The target is a DUF4041 domain-containing protein from Mycobacteriaceae; the binder is a 67-residue minibinder.

Target sequence: MDGWYYTPGWGALGTITVAVIAVLFNLRSNRRTLRLSGEQFTKSQSHAQAVLDTSIAQFERVREEARLDKLRIEIIGLINALAERTVKLDKAIGQIDEVVEGIARAEEDLDYRFDRVDKAMRAIMAAEYWGVYNQISGHAFAIRLLTKDEELLALLNQLQPIIAEERTHYEGVVMVRQLRRRREDERLRASLLDDEVRRLTKQLTSYALVNLRNHTTSE

Starting binder sequence: DDTLDLEGLSDDEKEKKIIKKAKKTFKKHYGKEFPSDDDDDDDIDINTEDGRYLLMWIDFLKYVFLR

Backbone model:
């Protein structure tokens, strides 16, 4: 009756101890009787082993299912963060344009206005864009902790340098919005980086659909 | 020097004056030199932070002195 309400950590130990004692006692009895008792001992030990094996298998199944659930969540989170990064950048650029125009018209010293512009631009990028980059990095790290799948890790190994380069590029482009002569080259570079991110996002989505999809039909 | 006389100038002449002012202002505030103090932005390297700040000065001065 003592193990009926689960004392944490002691119930399982008590069960195992009783099973071991019963097996040892049964073995001693068999040595003093006919060989027919040997089959009973083997069956008792086999039952105890089967119970232990089933418990281990069930525990491992629960752990694996939890790992896969967490992996799905992190991959979906990564895909969503990648999709949101362009929206957040567009918002940051719009906020910067409004702030710069307002500061430029202020009745203040020119050098002071420029310092306010520099600080405002950096603050807006930190609030809007770097947050998304931190989310991307966080999801990628969590995925690396949850799996050893070489295909998925190879996708992350391609993605993270591209995202880092894109962040650096957009910090420069945001600061330089109006240069006619160089704008085409900067737009081309940004487009190439965005194309690579979109390609990798599609590969992440395809990976999840093939490898992590929950089946909805019994077949 | 918070003023720039742009009266009577074409749009191209206004831009060149702004670029030249930005280069002088950048040299004054950051102690950095560019290949020339001229009115041309072709020698500004977008891949450096100094070049980006100079280009940011040019853009900001356009907001201040142009409509």
């Amino acid at each position: 009756m003592d193990g009926w309400y689960y004392t944490p950590g002691w119930g399982a130990l008590g069960t195992i101890t009783v099973a071991v004692i019963a097996v040892l006692f049964n073995l001693r009895s068999n040595r003093r009787t006919l060989r027919l008792s040997g089959e009973q001992f083997t069956k008792s030990q086999s039952h105890a082993q089967a119970v232990l094996d089933t418990s281990i298998a069930q525990f491992e199944r629960v752990r694996e299912e939890a790992r896969l659930d967490k992996l799905r969540i992190e991959i979906i989170g990564l895909i969503n963060a990648l999709a949101e990064r362009t929206v957040k950048l567009d918002k940051a650029i719009g906020q910067i344009d409004e702030v710069v125009e307002g500061i430029a018209r202020a009745e203040e010293d020119l050098d002071y206005r420029f310092d306010r512009v520099d600080k405002a631009m950096r603050a807006i990028m930190a609030a809007e864009y770097w947050g998304v980059y931190n989310q991307i990095s966080g999801h990628a790290f969590a995925i690396r902790l949850l799996t050893k799948d070489e295909e998925l890790l190879a996708l992350l190994n391609q993605l993270q340098p591209i995202i880092a380069e894109e962040r650096t590029h957009y910090e420069g482009v945001v600061m330089v919005r109006q240069l006619r002569r160089r704008r085409e080259d900067e737009r081309l570079r940004a487009s190439l980086l965005d194309d690579e991110v979109r390609r990798l996002t599609k590969q992440l989505t395809s990976y999840a659909l093939v490898n992590l999809r929950n089946h909805t039909t019994s077949e | 020097d918070d003023t720039l006389d742009l009266e009577g100038l074409s749009d191209d002449e206004k831009e060149k004056k702004i670029i030249k002012k930005a280069k002088k202002t950048f040299k004054k505030h950051y102690g950095k030199e560019f290949p020339s103090d001229d009115d041309d932005d072709d020698d500004i390297d977008i891949n450096t932070e100094d070049g980006r700040y100079l280009l940011m000065w040019i853009d900001f001065l356009k907001y201040v002195f142009l409509r």

Nothing here was tested at the bench: structures and effects on binding alike are a model's predictions.

### Step 1: I44Y + L61E

The mutations I44Y and L61E were made together on the starting design. The pair is predicted to be strongly damaging, so the incumbent stayed. Binder L61, on helix 2, had rested against target L110; I44, in the loop between the helices, had no lasting contact. With both changed, the model no longer placed the binder reliably. A likely reason is that E61 set a charge against greasy L110, though I44Y may share the blame.

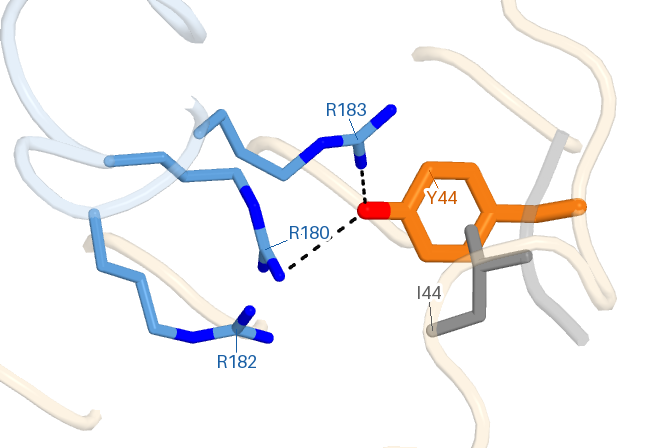
Close-up of I44Y near target residues R180, R182 and R183, with the old side chain gray, the new one orange and the target blue. Only one of the repeated predictions is pictured each time, with dashes for its possible hydrogen bonds; the description keeps to bonds found in a majority of the models.

### Step 2: D41S + I44D

Two loop mutations, D41S and I44D, were combined. Predicted binding was greatly diminished, and the incumbent was kept. Binder D41 had only grazed target R182, and I44 had touched nothing steadily. The variant gave no dependable placement, and such thin starting contacts don't explain so large a drop.

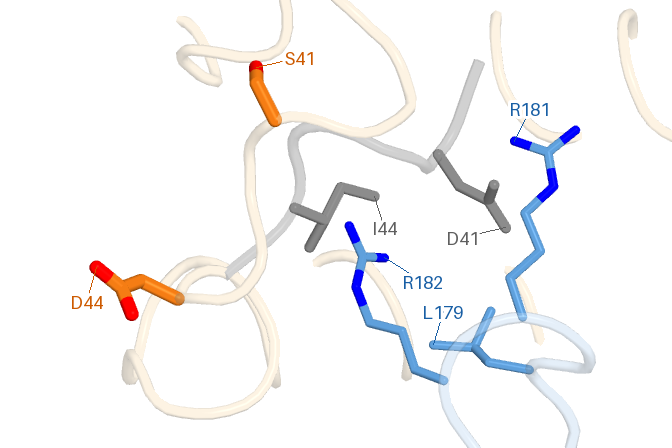
D41S and I44D, laid onto the earlier design's pose, near target residues L179, R181 and R182.

### Step 3: Y30F + F60Y

Y30F on helix 1 was paired with F60Y on helix 2. The pair came out far behind in the prediction and was dropped. Binder F60 had filled a greasy patch made by target A104, L110, R113, F114 and V117, while Y30 only brushed F114. The variant's docking was too uncertain to read new contacts. The hydroxyl that F60Y adds may sit poorly in that patch, but the pair doesn't separate the two mutations.

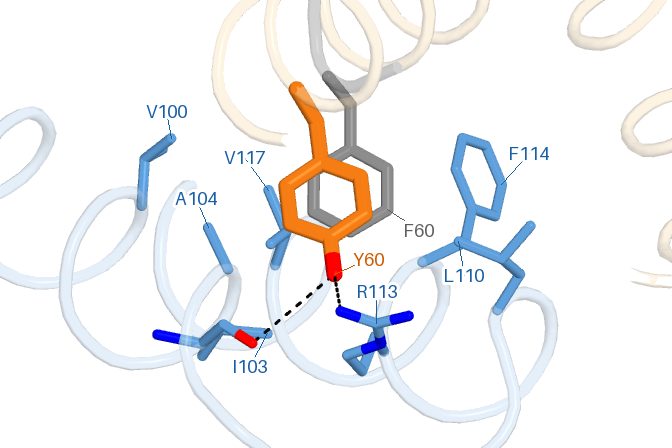
Close-up of F60Y among target residues V100, I103, A104, L110, R113, F114 and V117.

### Step 4: L55M + Y63S

Two helix 2 mutations, L55M and Y63S, were tried together. They are expected to enhance affinity, and both were carried forward in a new incumbent. Binder L55 had covered target V176 and L179; M55 kept only a slight touch on V174. Y63 had lain against V100 and E101, whereas S63 made a hydrogen bond to R177. M56 also lost its contact with M175. Contact was lost overall, so the gain may come from the small, polar serine suiting charged R177.

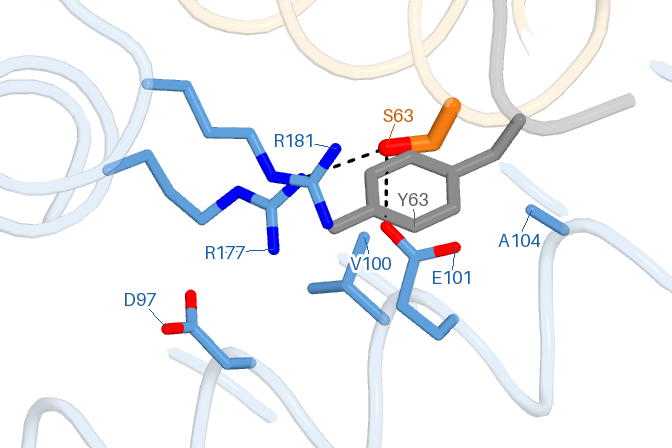
Close-up of Y63S near target residues D97, V100, E101, A104, R177 and R181.

### Step 5: T25R + F26Y + M56K

T25R and F26Y on helix 1 were joined by M56K on helix 2. The trio is predicted to be advantageous, and all three mutations entered the incumbent. Binder T25 had touched nothing steadily; R25 formed a salt bridge with target D111. M56 had sat among F114, D118, M121 and V174; K56 kept F114 and gained a salt bridge with D118, despite lying close to like-charged R122. Residue 26 made no steady contact before or after. The two new pairings of opposite charge probably helped, but their shares can't be separated.

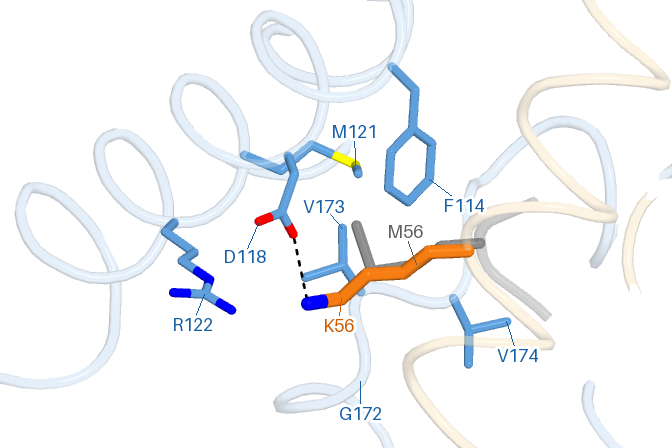
Close-up of M56K near target residues F114, D118, M121, R122, G172, V173 and V174.

### Step 6: R52F + L61K

R52F and L61K, both on helix 2, were tested as a pair. The prediction was strongly damaging, and neither was kept. Binder R52 had rested on target G172 and L61 on L110; afterward the complex had no trustworthy arrangement. As with L61E, a charge facing greasy L110 is a plausible cause, but R52F was changed too.

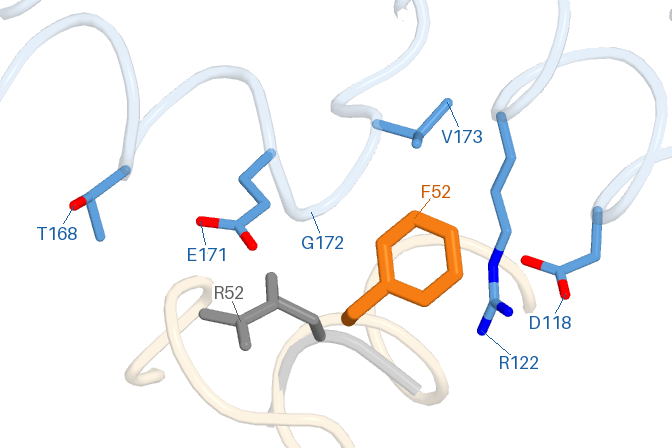
R52F, laid onto the earlier design's pose, near target residues D118, R122, T168, E171, G172 and V173.

### Step 7: D12Q + D41E

D12Q on helix 1 was combined with D41E in the loop. The pair is predicted to be tolerated, with almost no change, and the incumbent stayed. Binder residue 12 had no steady contact in either form. D41 had just reached target R183; at E41 the binder's backbone made a hydrogen bond to that arginine. Glutamate keeps aspartate's negative charge, which may be why so little changed.

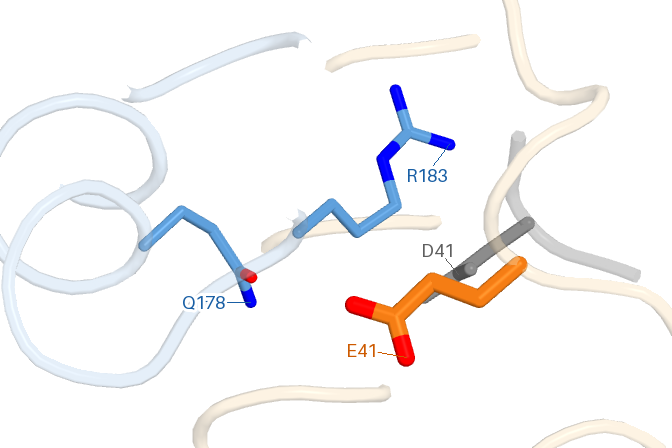
Close-up of D41E near target residues Q178 and R183.

### Step 8: D2F + K21R + D59T

D2F near the start of the chain, K21R on helix 1 and D59T on helix 2 were made together. The set is expected to reduce affinity and was not adopted. The side chain of binder D2 had bonded to the backbone of target L110, though it sat near like-charged D109; F2 held nothing steadily. D59 had covered M175 and Q178, while T59 only grazed Q178. K21 lost a faint touch on L110, and R52 lost G172. Giving up D2's polar group is one likely cost among several.

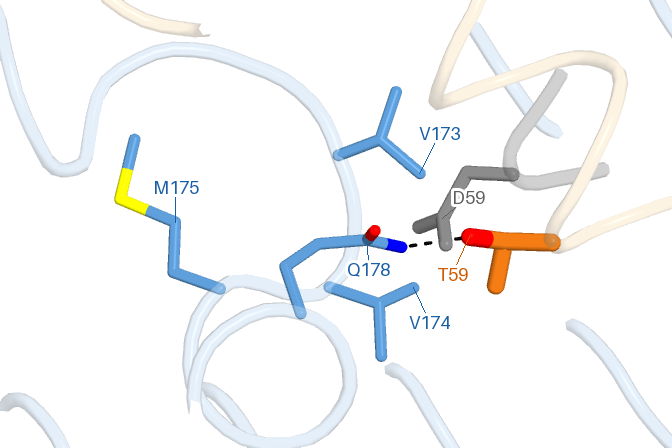
Close-up of D59T near target residues V173, V174, M175 and Q178.

### Step 9: I58Q + L61M + S63V

Three helix 2 mutations, I58Q, L61M and S63V, were tried at once. They came out far behind in the prediction, leaving the incumbent in place. Binder L61 had rested on target L110, S63 had bonded to R177, and I58 had no steady contact. The new complex could not be placed with confidence. Valine cannot replace serine's polar contact with R177, which may have contributed; the other two mutations remain possible causes.

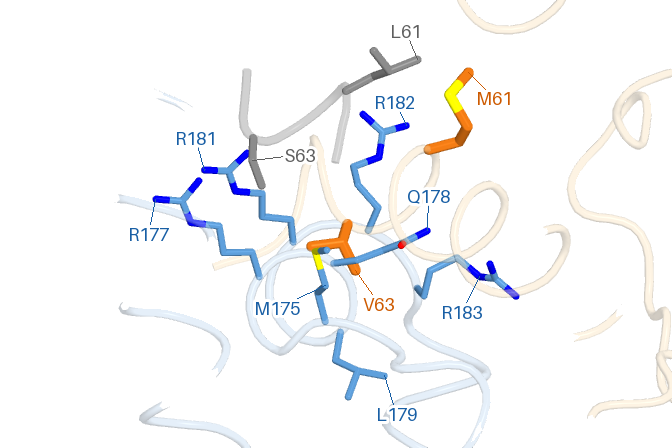
S63V and L61M, laid onto the earlier design's pose, near target residues M175, R177, Q178, L179, R181, R182 and R183.

### Step 10: M55L + K62Y

M55L returned position 55 to its original leucine, alongside K62Y, also on helix 2. Predicted binding was boosted, and both mutations joined the incumbent. Binder M55 had lain on target Q178; L55 lay on V176 instead. K62 had only skimmed R181, while Y62 covered Q178, and D59 gained contact with R177. Tyrosine's broad aromatic ring may suit the Q178 surface, though the pair does not isolate it.

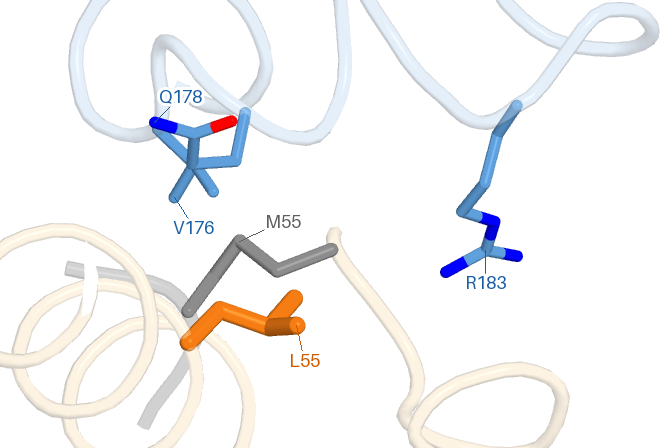
Close-up of M55L near target residues V176, Q178 and R183.

### Step 11: I46D + F60L + Y62E

I46D in the loop was combined with F60L and Y62E on helix 2. The trio is predicted to be damaging, and the incumbent held. Binder I46 had rested on target G172, but D46 came close to like-charged E186. L60 kept most of F60's contacts and lost V117; E62 lost Q178. R25 no longer lay against D111, nor V64 against L110. Repulsion between D46 and E186 may be part of the cost.

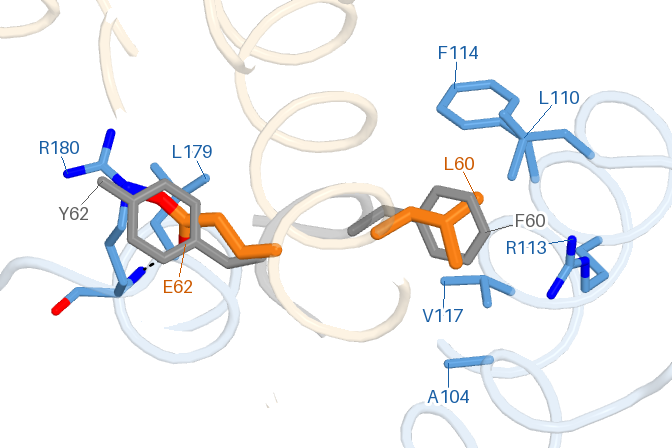
Close-up of F60L and Y62E near target residues A104, L110, R113, F114, V117, L179 and R180.

### Step 12: E15G + L55F

E15G on helix 1 was paired with L55F on helix 2. The pair is expected to diminish binding and was set aside. Binder residue 15 had no steady target contact either way. L55 had sat on target V176; F55 moved to Q178 and R183, and Y62 gained a hydrogen bond to R182. The extra contacts did not pay off. Phenylalanine may be too bulky there, but E15G cannot be ruled out.

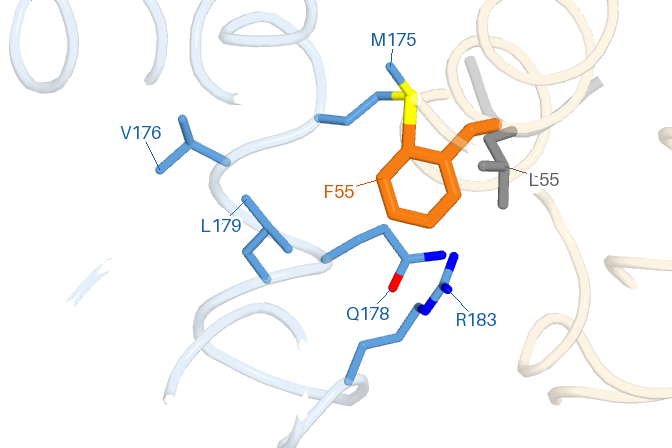
Close-up of L55F near target residues M175, V176, Q178, L179 and R183.

### Step 13: D41L

D41L, in the loop, was tested alone. It came out ahead in the prediction and became part of the incumbent. Binder D41 had held a salt bridge with target R182 and a backbone hydrogen bond to R183. L41 instead covered L179, with its backbone bonded to R182. D42 gained a salt bridge with R181, while D59 and S63 lost contacts with R177. The likely benefit is a greasy side chain meeting greasy L179, and here the gain belongs to one mutation.

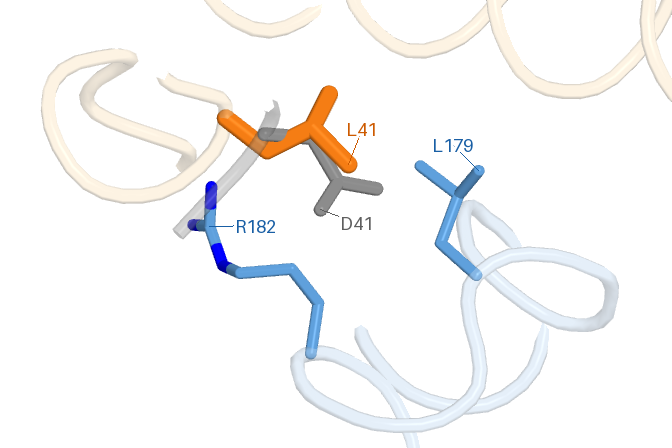
Close-up of D41L near target residues L179 and R182.

### Step 14: R25Q + D59N + R67L

R25Q on helix 1, D59N on helix 2 and R67L at the chain's end were combined. The set is predicted to be tolerated, roughly level with the incumbent, which was retained. Binder R25 had a salt bridge with target D111; Q25 barely reached it. D59 had bonded through its side chain to the backbone of R177 and Q178 and paired with R177's charge. N59 lost that charge pairing but kept both backbone bonds and added one to M175. Residue 67 had no steady contact. Asparagine's polarity probably preserved much of D59's role.

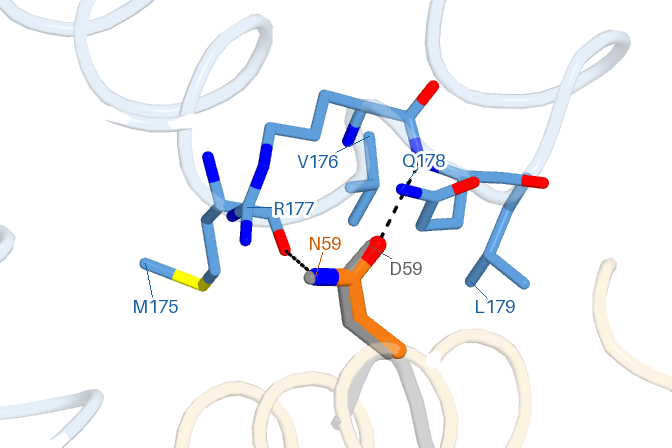
Close-up of D59N near target residues M175, V176, R177, Q178 and L179.

### Step 15: Y53K + D59N

Y53K and D59N, both on helix 2, were made together. Predicted affinity was essentially unchanged, and the incumbent stayed. Binder Y53 had rested on target F114; K53 held nothing steadily. N59 again bonded to the backbone of M175, R177 and Q178. Elsewhere, E15 gained a salt bridge with R181 and H29 reached F114, while D2 lost its bond to L110's backbone and W57 lost L110. These gains and losses may have offset one another.

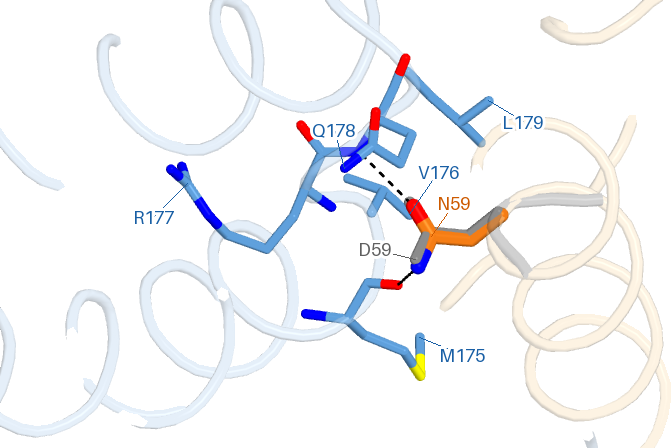
Close-up of D59N near target residues M175, V176, R177, Q178 and L179.

### Step 16: R25Q + R67L

R25Q and R67L were tried without D59N. The pair is predicted to be damaging, and the incumbent remained. Binder Q25 again only grazed target D111, losing R25's salt bridge. L67 made a faint touch on Q178, D59 gained M175, and I46 and W57 lost contacts with M175 and D111. Losing the opposite charge facing D111 is the likeliest cost. The same pair had held level with D59N present, so that mutation may have compensated.

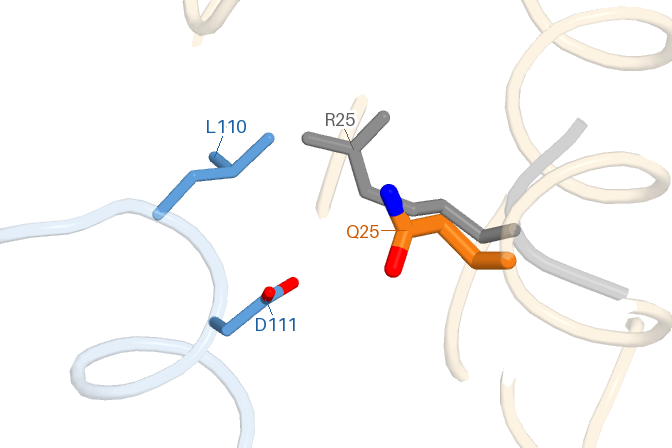
Close-up of R25Q near target residues L110 and D111.

### Step 17: R25E + F60Y + Y62E

R25E on helix 1 was combined with F60Y and Y62E on helix 2. The trio is predicted to be severely damaging and was rejected. Binder E25 now faced like-charged target D111. Y60 kept F60's contacts and added a bond to L110's backbone; E62 gave up Q178 and L179 for a salt bridge with R181. The whole binder shifted, costing L41 and D42 their contacts. Repulsion at D111 may have driven this, but the mutations weren't separated.

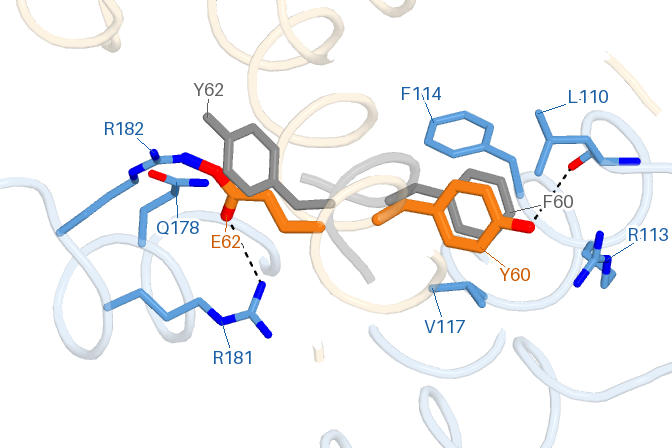
Close-up of F60Y and Y62E near target residues L110, R113, F114, V117, Q178, R181 and R182.

### The overall best

The design from step 13 remained the incumbent. It carries T25R, F26Y, D41L, M56K, K62Y and Y63S, and its predicted binding is far better than the starting design's.

Final binder sequence: DDTLDLEGLSDDEKEKKIIKKAKKRYKKHYGKEFPSDDDDLDDIDINTEDGRYLLKWIDFLYSVFLR

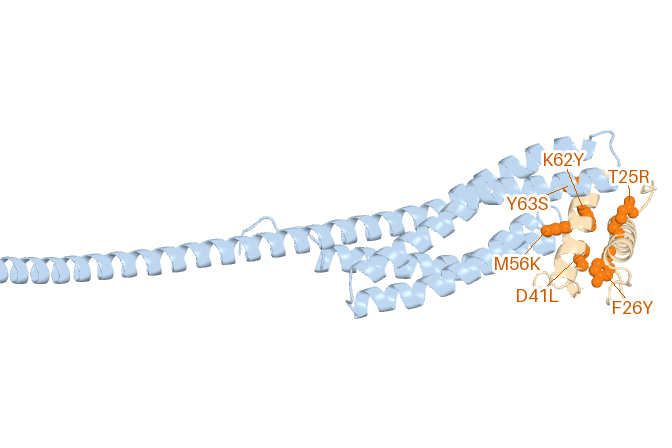
The whole final complex, with the target pale blue, the binder pale orange and the side chains that differ from the start as orange spheres.

### What this target wants from a binder

The predictions favor a greasy core on helix 2. Binder F60 sits against target L110, R113, F114 and V117, and every set that replaced it, with tyrosine or leucine, fell behind. L61 rests on L110; sets carrying glutamate, lysine or methionine there all lost badly. Both positions are best left alone, though neither was tested by itself.

Around that core, charge should be matched. An arginine at 25 suits D111 and a lysine at 56 suits D118. Glutamine at 25 cost the salt bridge, and glutamate there put like charges together. At 46, isoleucine looks safer than aspartate, which approached E186.

Near target residues 176 to 182, the needs are mixed. Leucine at 41 has the clearest support, since it was tested alone; it covers L179. Tyrosine at 62 covers Q178 and L179, and both sets with glutamate there did worse. Position 59 wants a side chain able to bond to the target's backbone: aspartate works, asparagine seems tolerated, and threonine appeared only in a losing set. At 55, leucine and methionine each appeared in winning pairs, and phenylalanine in a losing one. Serine at 63 arrived with a gain, but its bond to R177 later disappeared without harm to the prediction, so its role is unsettled.

What to avoid, then, is charge against L110, like charge near D111 or E186, and changes to loop position 44, where both sets tried failed for reasons the contacts don't reveal.